Designing a minibinder against a DUF1285 protein

The binder covers a patch of aromatic and aliphatic side chains, edged by polar loops, on a DUF1285 domain-containing protein from unclassified Spirochaetota. All structures and binding effects here are predicted by computation, not measured in a laboratory.

Target sequence: MTDYPEIPEEIKEMMLEGTLSDEIFLDKEGRWFHNGQPFLNEKIIDFFNKSINVTADGQYVIHYSNFTYPIRVEDTPLFVTGVRFEGFGSFERIFINLSDGECEELNINTLYYGDNNALYCRVKNGKMPARFMRSPSFYILERLEEEQDGSYSLRLCGQKVELKKGDKYEKTF

Starting binder, 63 residues: MKISDISPRFLGIFVEIYKSGDFDSFEELREFLREFYSGQFSDEEIEKLFRVAKREIRREERR

In silico complex, binder last:
Amino acid sequence: MTDYPEIPEEIKEMMLEGTLSDEIFLDKEGRWFHNGQPFLNEKIIDFFNKSINVTADGQYVIHYSNFTYPIRVEDTPLFVTGVRFEGFGSFERIFINLSDGECEELNINTLYYGDNNALYCRVKNGKMPARFMRSPSFYILERLEEEQDGSYSLRLCGQKVELKKGDKYEKTF
Amino acid sequence: MKISDISPRFLGIFVEIYKSGDFDSFEELREFLREFYSGQFSDEEIEKLFRVAKREIRREERR
């Protein structure tokens, strides 16, 4: 398990002491801030989105080459920016584009919703949550069915998948 | 917040950004730093940080 980035010990000490001078913050809308000032440069925003990672103990970081630095994430570190459906019925496959510029197959069994009615999934082999942006959320939720007991399900990939509320139920990863 | 407090720890990410090829020139790096630290450092302090970052990039290019 040497694939996880590690925060340098100096930085960890500063975090514990409250003396770390540069706060990098990612809000729930996917906007980046440095000490409360928003990033406006698209190349820098793209670099930060591509550099998000997580330590073995669950701390979100920017990691590139030998550089590792902690970030504060308000909701999710990644966002689903697009969705594409291929195939039919039990052969249907769903691919998602992420805010880091990568594409992967949606694991439909990781779908859940939050208090704000936002749609979420797990990505990067379950390592990180991602929030769906409005457009890709709409295309998934077109498959929504309300059951007689008031619960919600989605007809995806030839399966009926229960859409669970993430903050009220234990999630299996 | 002192410029020296951020120089060795956070400066490295600017060096890595430049090395990734995302910037077309050192002038673009300078403009990013002005935007990134706007309202936090004076223009003179930002220029000083830029020169330090540029020097570090040049040093790593020679390794």

Each step mutates the parent, the best design so far, and is compared with it. Residues belong to the binder unless marked as the target's.

1. What follows from p.Pro8Glu and p.Arg9Ile, where Pro8 has no steady contact and Arg9 rests on target Ile11? Predicted affinity rises, and both mutations are kept. Glu8 stays free, Ile9 only grazes target Ile11 and Phe67, and Phe36 gains a backbone hydrogen bond to target His34. The contacts at the mutated sites do not explain the gain.

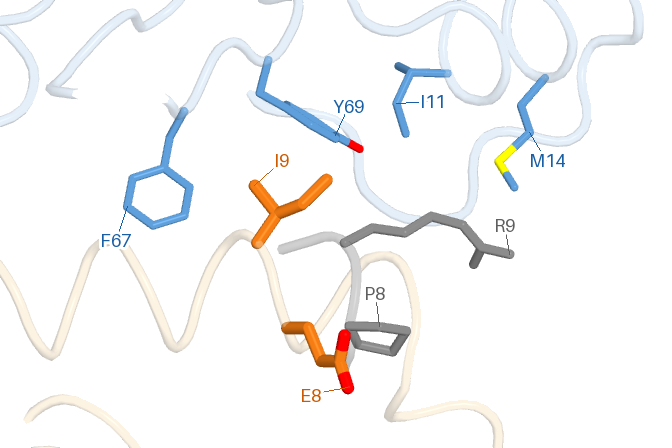
The mutations p.Arg9Ile and p.Pro8Glu, old side chains gray and new orange, with target Ile11, Met14, Phe67 and Tyr69 in blue. Each close-up shows one of several predicted models, with close polar atoms joined by dashes; a bond that most other predictions lack is treated as absent in the text.

2. Ser7 has no steady partner, while Ile17 touches target Ile44 and Phe47; what do p.Ser7Pro and p.Ile17Tyr do? The variant is predicted to bind better and becomes the parent. Tyr17 meets target Phe47 and Tyr64, and its ring may suit these aromatic neighbours, though Pro7 could contribute indirectly.

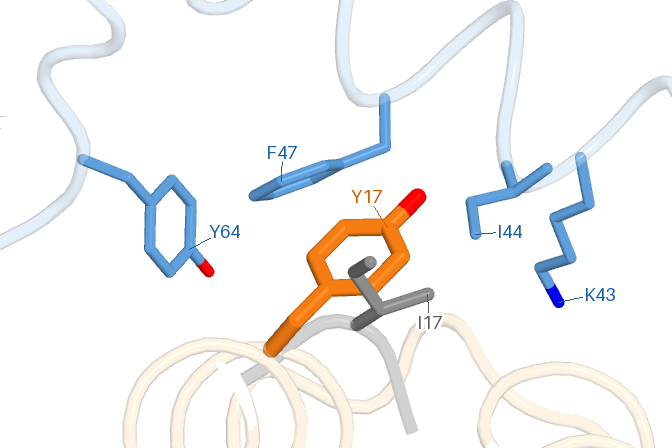
Mutation p.Ile17Tyr with target Lys43, Ile44, Phe47 and Tyr64.

3. How do p.Gly12Leu and p.Asp22Tyr fare, given that Gly12 skims target Phe67 and Asp22 makes a backbone hydrogen bond to target Lys43? Predicted affinity falls sharply, and the parent stays. Leu12 settles against target Phe67, but Tyr22 loses the hydrogen bond, which may matter more than the added packing.

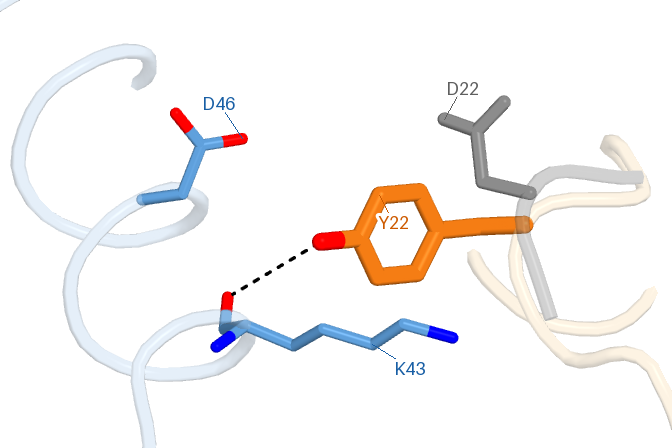
Mutation p.Asp22Tyr with target Lys43 and Asp46.

4. What if p.Asp22Asn alters that same loop residue while p.Phe14Leu replaces a ring lying against target Phe47 and Phe48? Binding is predicted to be far worse, so both are dropped. No reliable pose emerges, leaving lost aromatic packing as only a possible cause.

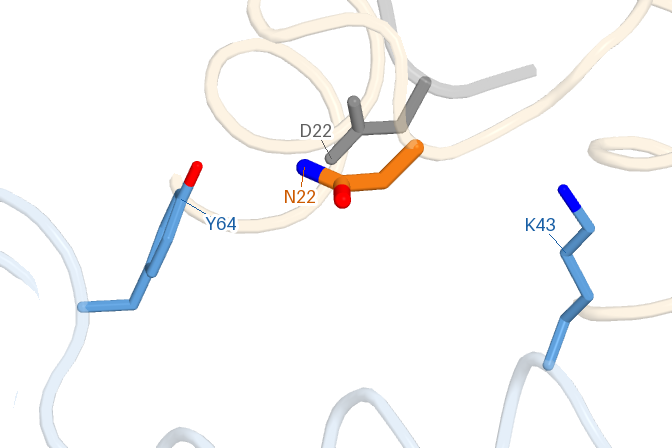
Mutation p.Asp22Asn with target Lys43 and Tyr64.

5. Phe10 sits among target Asp22, Ile24, Phe48 and Tyr69, Glu16 touches target Phe67, and Phe41 has no steady contact; what comes of p.Phe10Trp, p.Glu16Asp and p.Phe41Met? Together they are predicted to stabilize the complex, and all carry forward. Trp10 also reaches target Ile62, and Asp16 hydrogen-bonds to target Ser65. Fuller packing by the larger ring and the new polar bond are both plausible reasons.

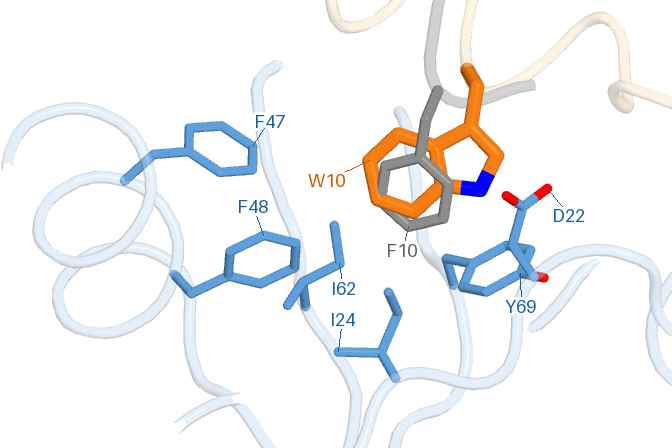
Mutation p.Phe10Trp with target Asp22, Ile24, Phe48, Ile62 and Tyr69.

6. What happens with p.Phe32Ile and p.Ser38Pro, where Phe32 covers target Lys43 and Ile44 and Ser38 brushes target Gln37? Predicted affinity falls steeply, and neither is kept. The binder cannot be placed with confidence; a smaller side chain or a stiffened loop could be responsible.

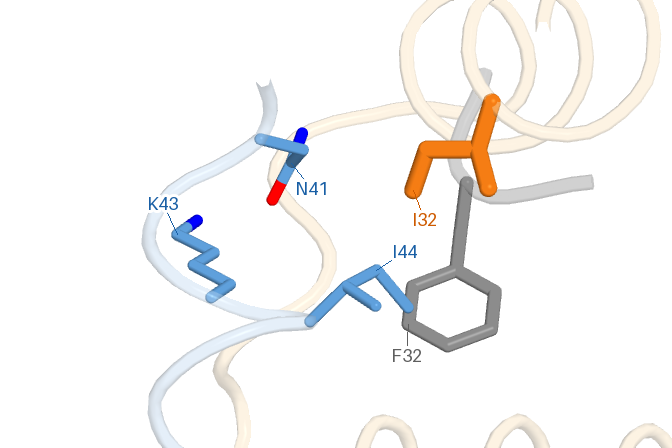
Mutation p.Phe32Ile with target Asn41, Lys43 and Ile44.

7. What about p.Lys19Leu, p.Ser20Asp and p.Glu61Leu, when only Ser20 touches the target, lightly, at its Tyr64? The variant is predicted to bind far worse and is set aside. Asp20 hydrogen-bonds to target Tyr64, while Phe36 leaves target Ile44. Neither leucine finds a partner, so trading charges for hydrophobic groups may bring only cost.

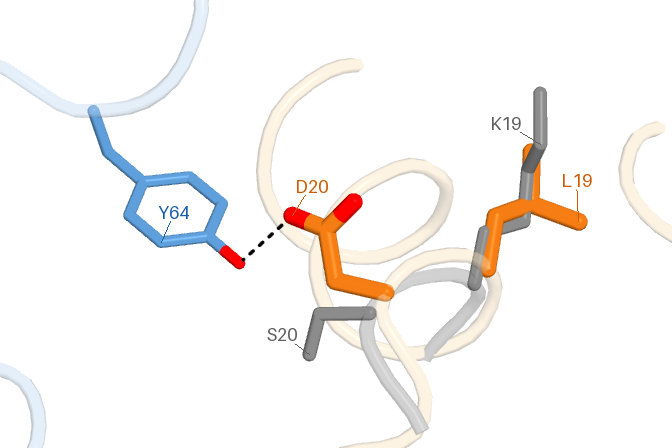
Mutations p.Ser20Asp and p.Lys19Leu with target Tyr64.

8. With Ser20 grazing target Tyr64 and Gln40 hydrogen-bonded to target His34 and Asn35, what do p.Ser20Tyr and p.Gln40Thr bring? They are predicted to destabilize the complex greatly, so the parent stands. Tyr20 lies against target Tyr64, but Thr40 scarcely reaches target Asn35. Threonine is probably too short to make glutamine's bonds.

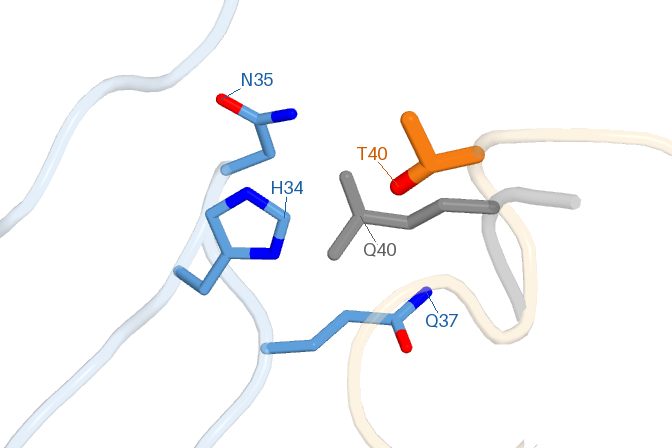
Mutation p.Gln40Thr with target His34, Asn35 and Gln37.

9. Glu35 hydrogen-bonds to target Asn41, and Phe36 nestles among target His34, Phe39, Ile44 and Phe48; how do p.Glu35Val and p.Phe36Ile fare? A large fall in predicted affinity rules the pair out. There is no dependable pose, but two beta-branched residues could weaken the second helix as well as remove its contacts.

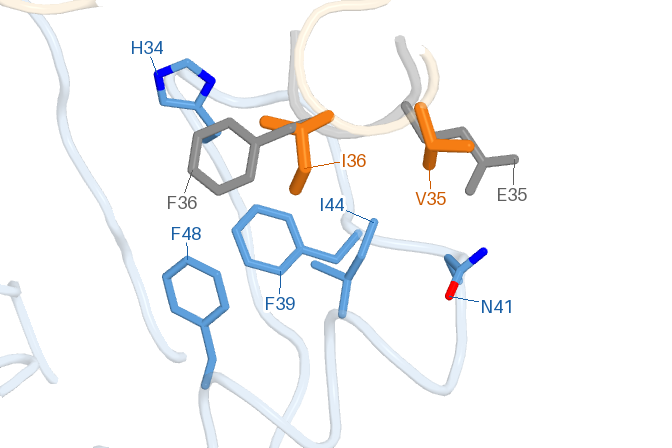
Mutations p.Phe36Ile and p.Glu35Val with target His34, Phe39, Asn41, Ile44 and Phe48.

10. What results from p.Ile13Met and p.Glu35Asp, where Ile13 touches target Phe47 and Phe67 and Glu35 bonds to target Asn41? Predicted affinity rises, giving a new parent. Met13 adds target Ile62 and Tyr64 to its neighbours, and Asp35 hydrogen-bonds to the backbone of target Leu40 and Asn41. Flexible methionine may fill the patch better, and the shorter acid may fit the loop; their shares cannot be separated.

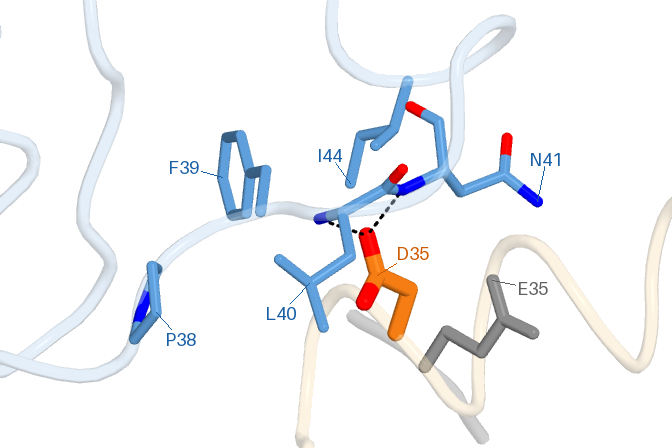
Mutation p.Glu35Asp with target Pro38, Phe39, Leu40, Asn41 and Ile44.

11. Met1 has no steady partner and Gly12 skims target Phe67, so what do p.Met1Phe and p.Gly12Ile change? The variant is predicted to bind worse and is dropped. Neither new residue engages the target, and Asp16 loses its bond to target Ser65. Bulk at position 12 may nudge the first helix.

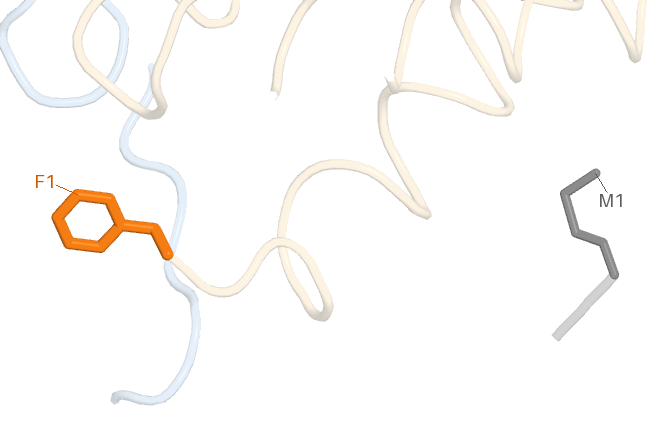
Mutation p.Met1Phe, the old binder overlaid on the new pose, with no target residue near enough to draw.

12. What if p.Gly12Gln replaces that glycine beside target Phe67, along with p.Ser42Pro at a loop site without steady contact? Predicted affinity falls a long way, and the parent remains. Neither newcomer holds the target, and Met13 loses target Ile62 and Tyr64, suggesting disturbed helix packing.

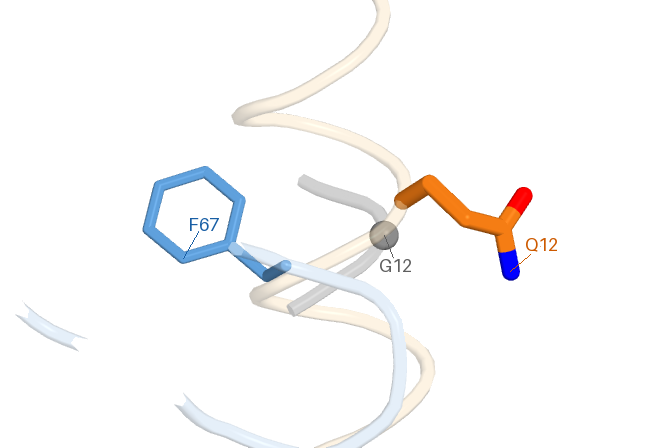
Mutation p.Gly12Gln with target Phe67.

13. How does the binder respond to p.Asp22Leu, p.Ser42Pro and p.Arg58Glu, when only Asp22 has a steady contact, its backbone bond to target Lys43? The trio is predicted to destabilize the complex severely and is discarded. Leu22 leans on target Lys43 and Ile44 without that bond, the pose shifts, and Met13 loses target Phe47 and Ile62. Altered loop shapes may be the cause.

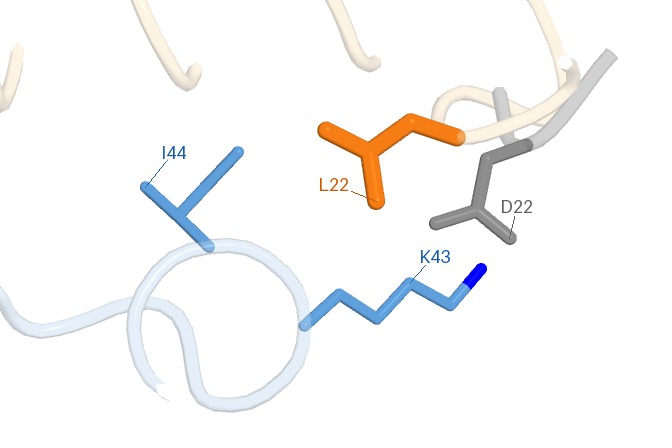
Mutation p.Asp22Leu with target Lys43 and Ile44, the old binder overlaid on the new pose.

14. What do p.Leu11Lys and p.Gly12Gln do, with Leu11 off the interface and Gly12 just touching target Phe67? Binding is predicted to be much worse, so neither stays. Both lack steady contacts, and Met13 again loses target Ile62 and Tyr64. The repeat of step 12 points toward Gln12 without isolating it.

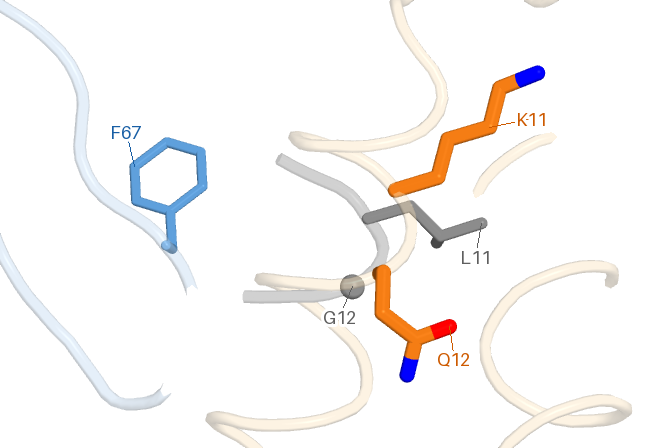
Mutations p.Gly12Gln and p.Leu11Lys with target Phe67.

15. Phe14 rests on target Phe47 and Phe48, and Gln40 bonds to target His34 and Asn35; what follows p.Phe14Pro and p.Gln40Asn? Predicted affinity falls heavily, leaving the parent in place. No trustworthy pose results, but proline may break the first helix, and asparagine may lack reach.

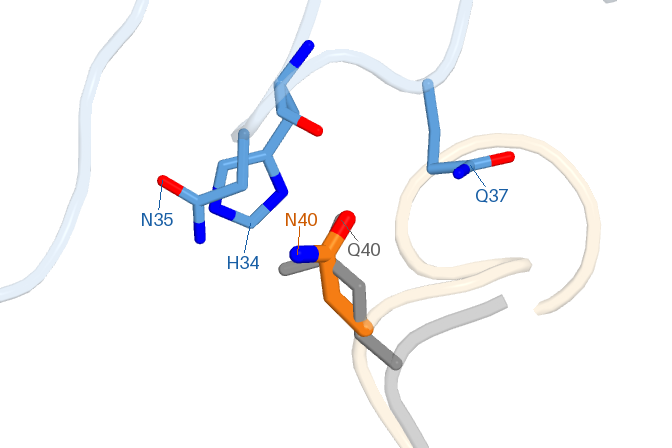
Mutation p.Gln40Asn overlaid on the parent's pose, with target His34, Asn35 and Gln37.

16. What is the effect of p.Ile6Ala and p.Phe14His, where Ile6 touches target Asp22 and Tyr69 and Phe14 meets target Phe47 and Phe48? The variant is predicted to bind far worse and is not kept. Its placement is uncertain, though both mutations plausibly weaken hydrophobic packing.

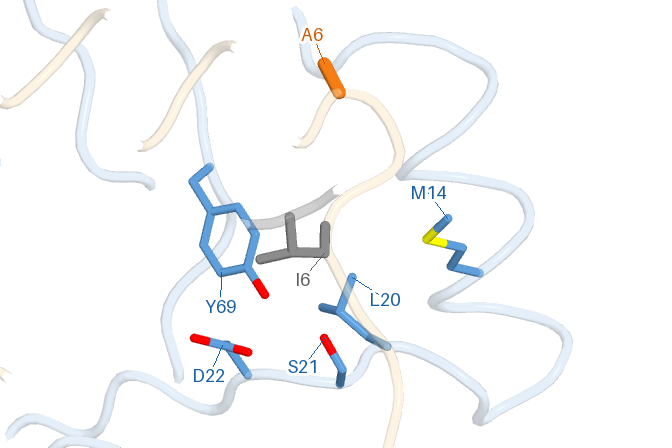
Mutation p.Ile6Ala overlaid on the parent's pose, with target Met14, Leu20, Ser21, Asp22 and Tyr69.

The best design comes from step 10 and is predicted to bind far better than the start. It carries p.Ser7Pro, p.Pro8Glu, p.Arg9Ile, p.Phe10Trp, p.Ile13Met, p.Glu16Asp, p.Ile17Tyr, p.Glu35Asp and p.Phe41Met.

Final sequence: MKISDIPEIWLGMFVDYYKSGDFDSFEELREFLRDFYSGQMSDEEIEKLFRVAKREIRREERR

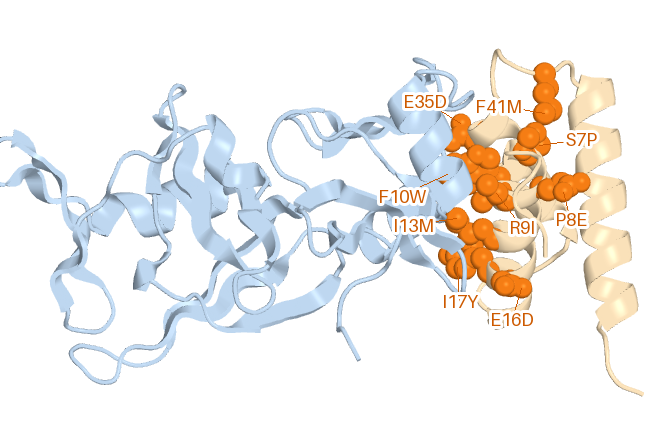
The whole final complex, target pale blue and binder pale orange, with side chains that differ from the start as orange spheres.

What does this target want from a binder? The predictions favor large aromatic or hydrophobic side chains along the first helix, with Trp10, Met13, Phe14 and Tyr17 covering target Phe47, Phe48, Tyr64, Phe67 and Tyr69, supported by Ile6 and Ile9. On the second helix they favor the rings of Phe32 and Phe36 around target Ile44. Polar partners line the rim: Asp16 for target Ser65, Asp22 and Glu28 for target Lys43, a short acid at 35 for the backbone of target Leu40 and Asn41, and a long amide at 40 for target His34 and Asn35.

Since mutations always come in groups, lessons about single positions are inferences. The predictions disfavor enlarging Gly12 or Ser20, replacing Asp22, shortening Gln40, removing phenylalanine at 14, 32 or 36, and placing proline at 38 or 42.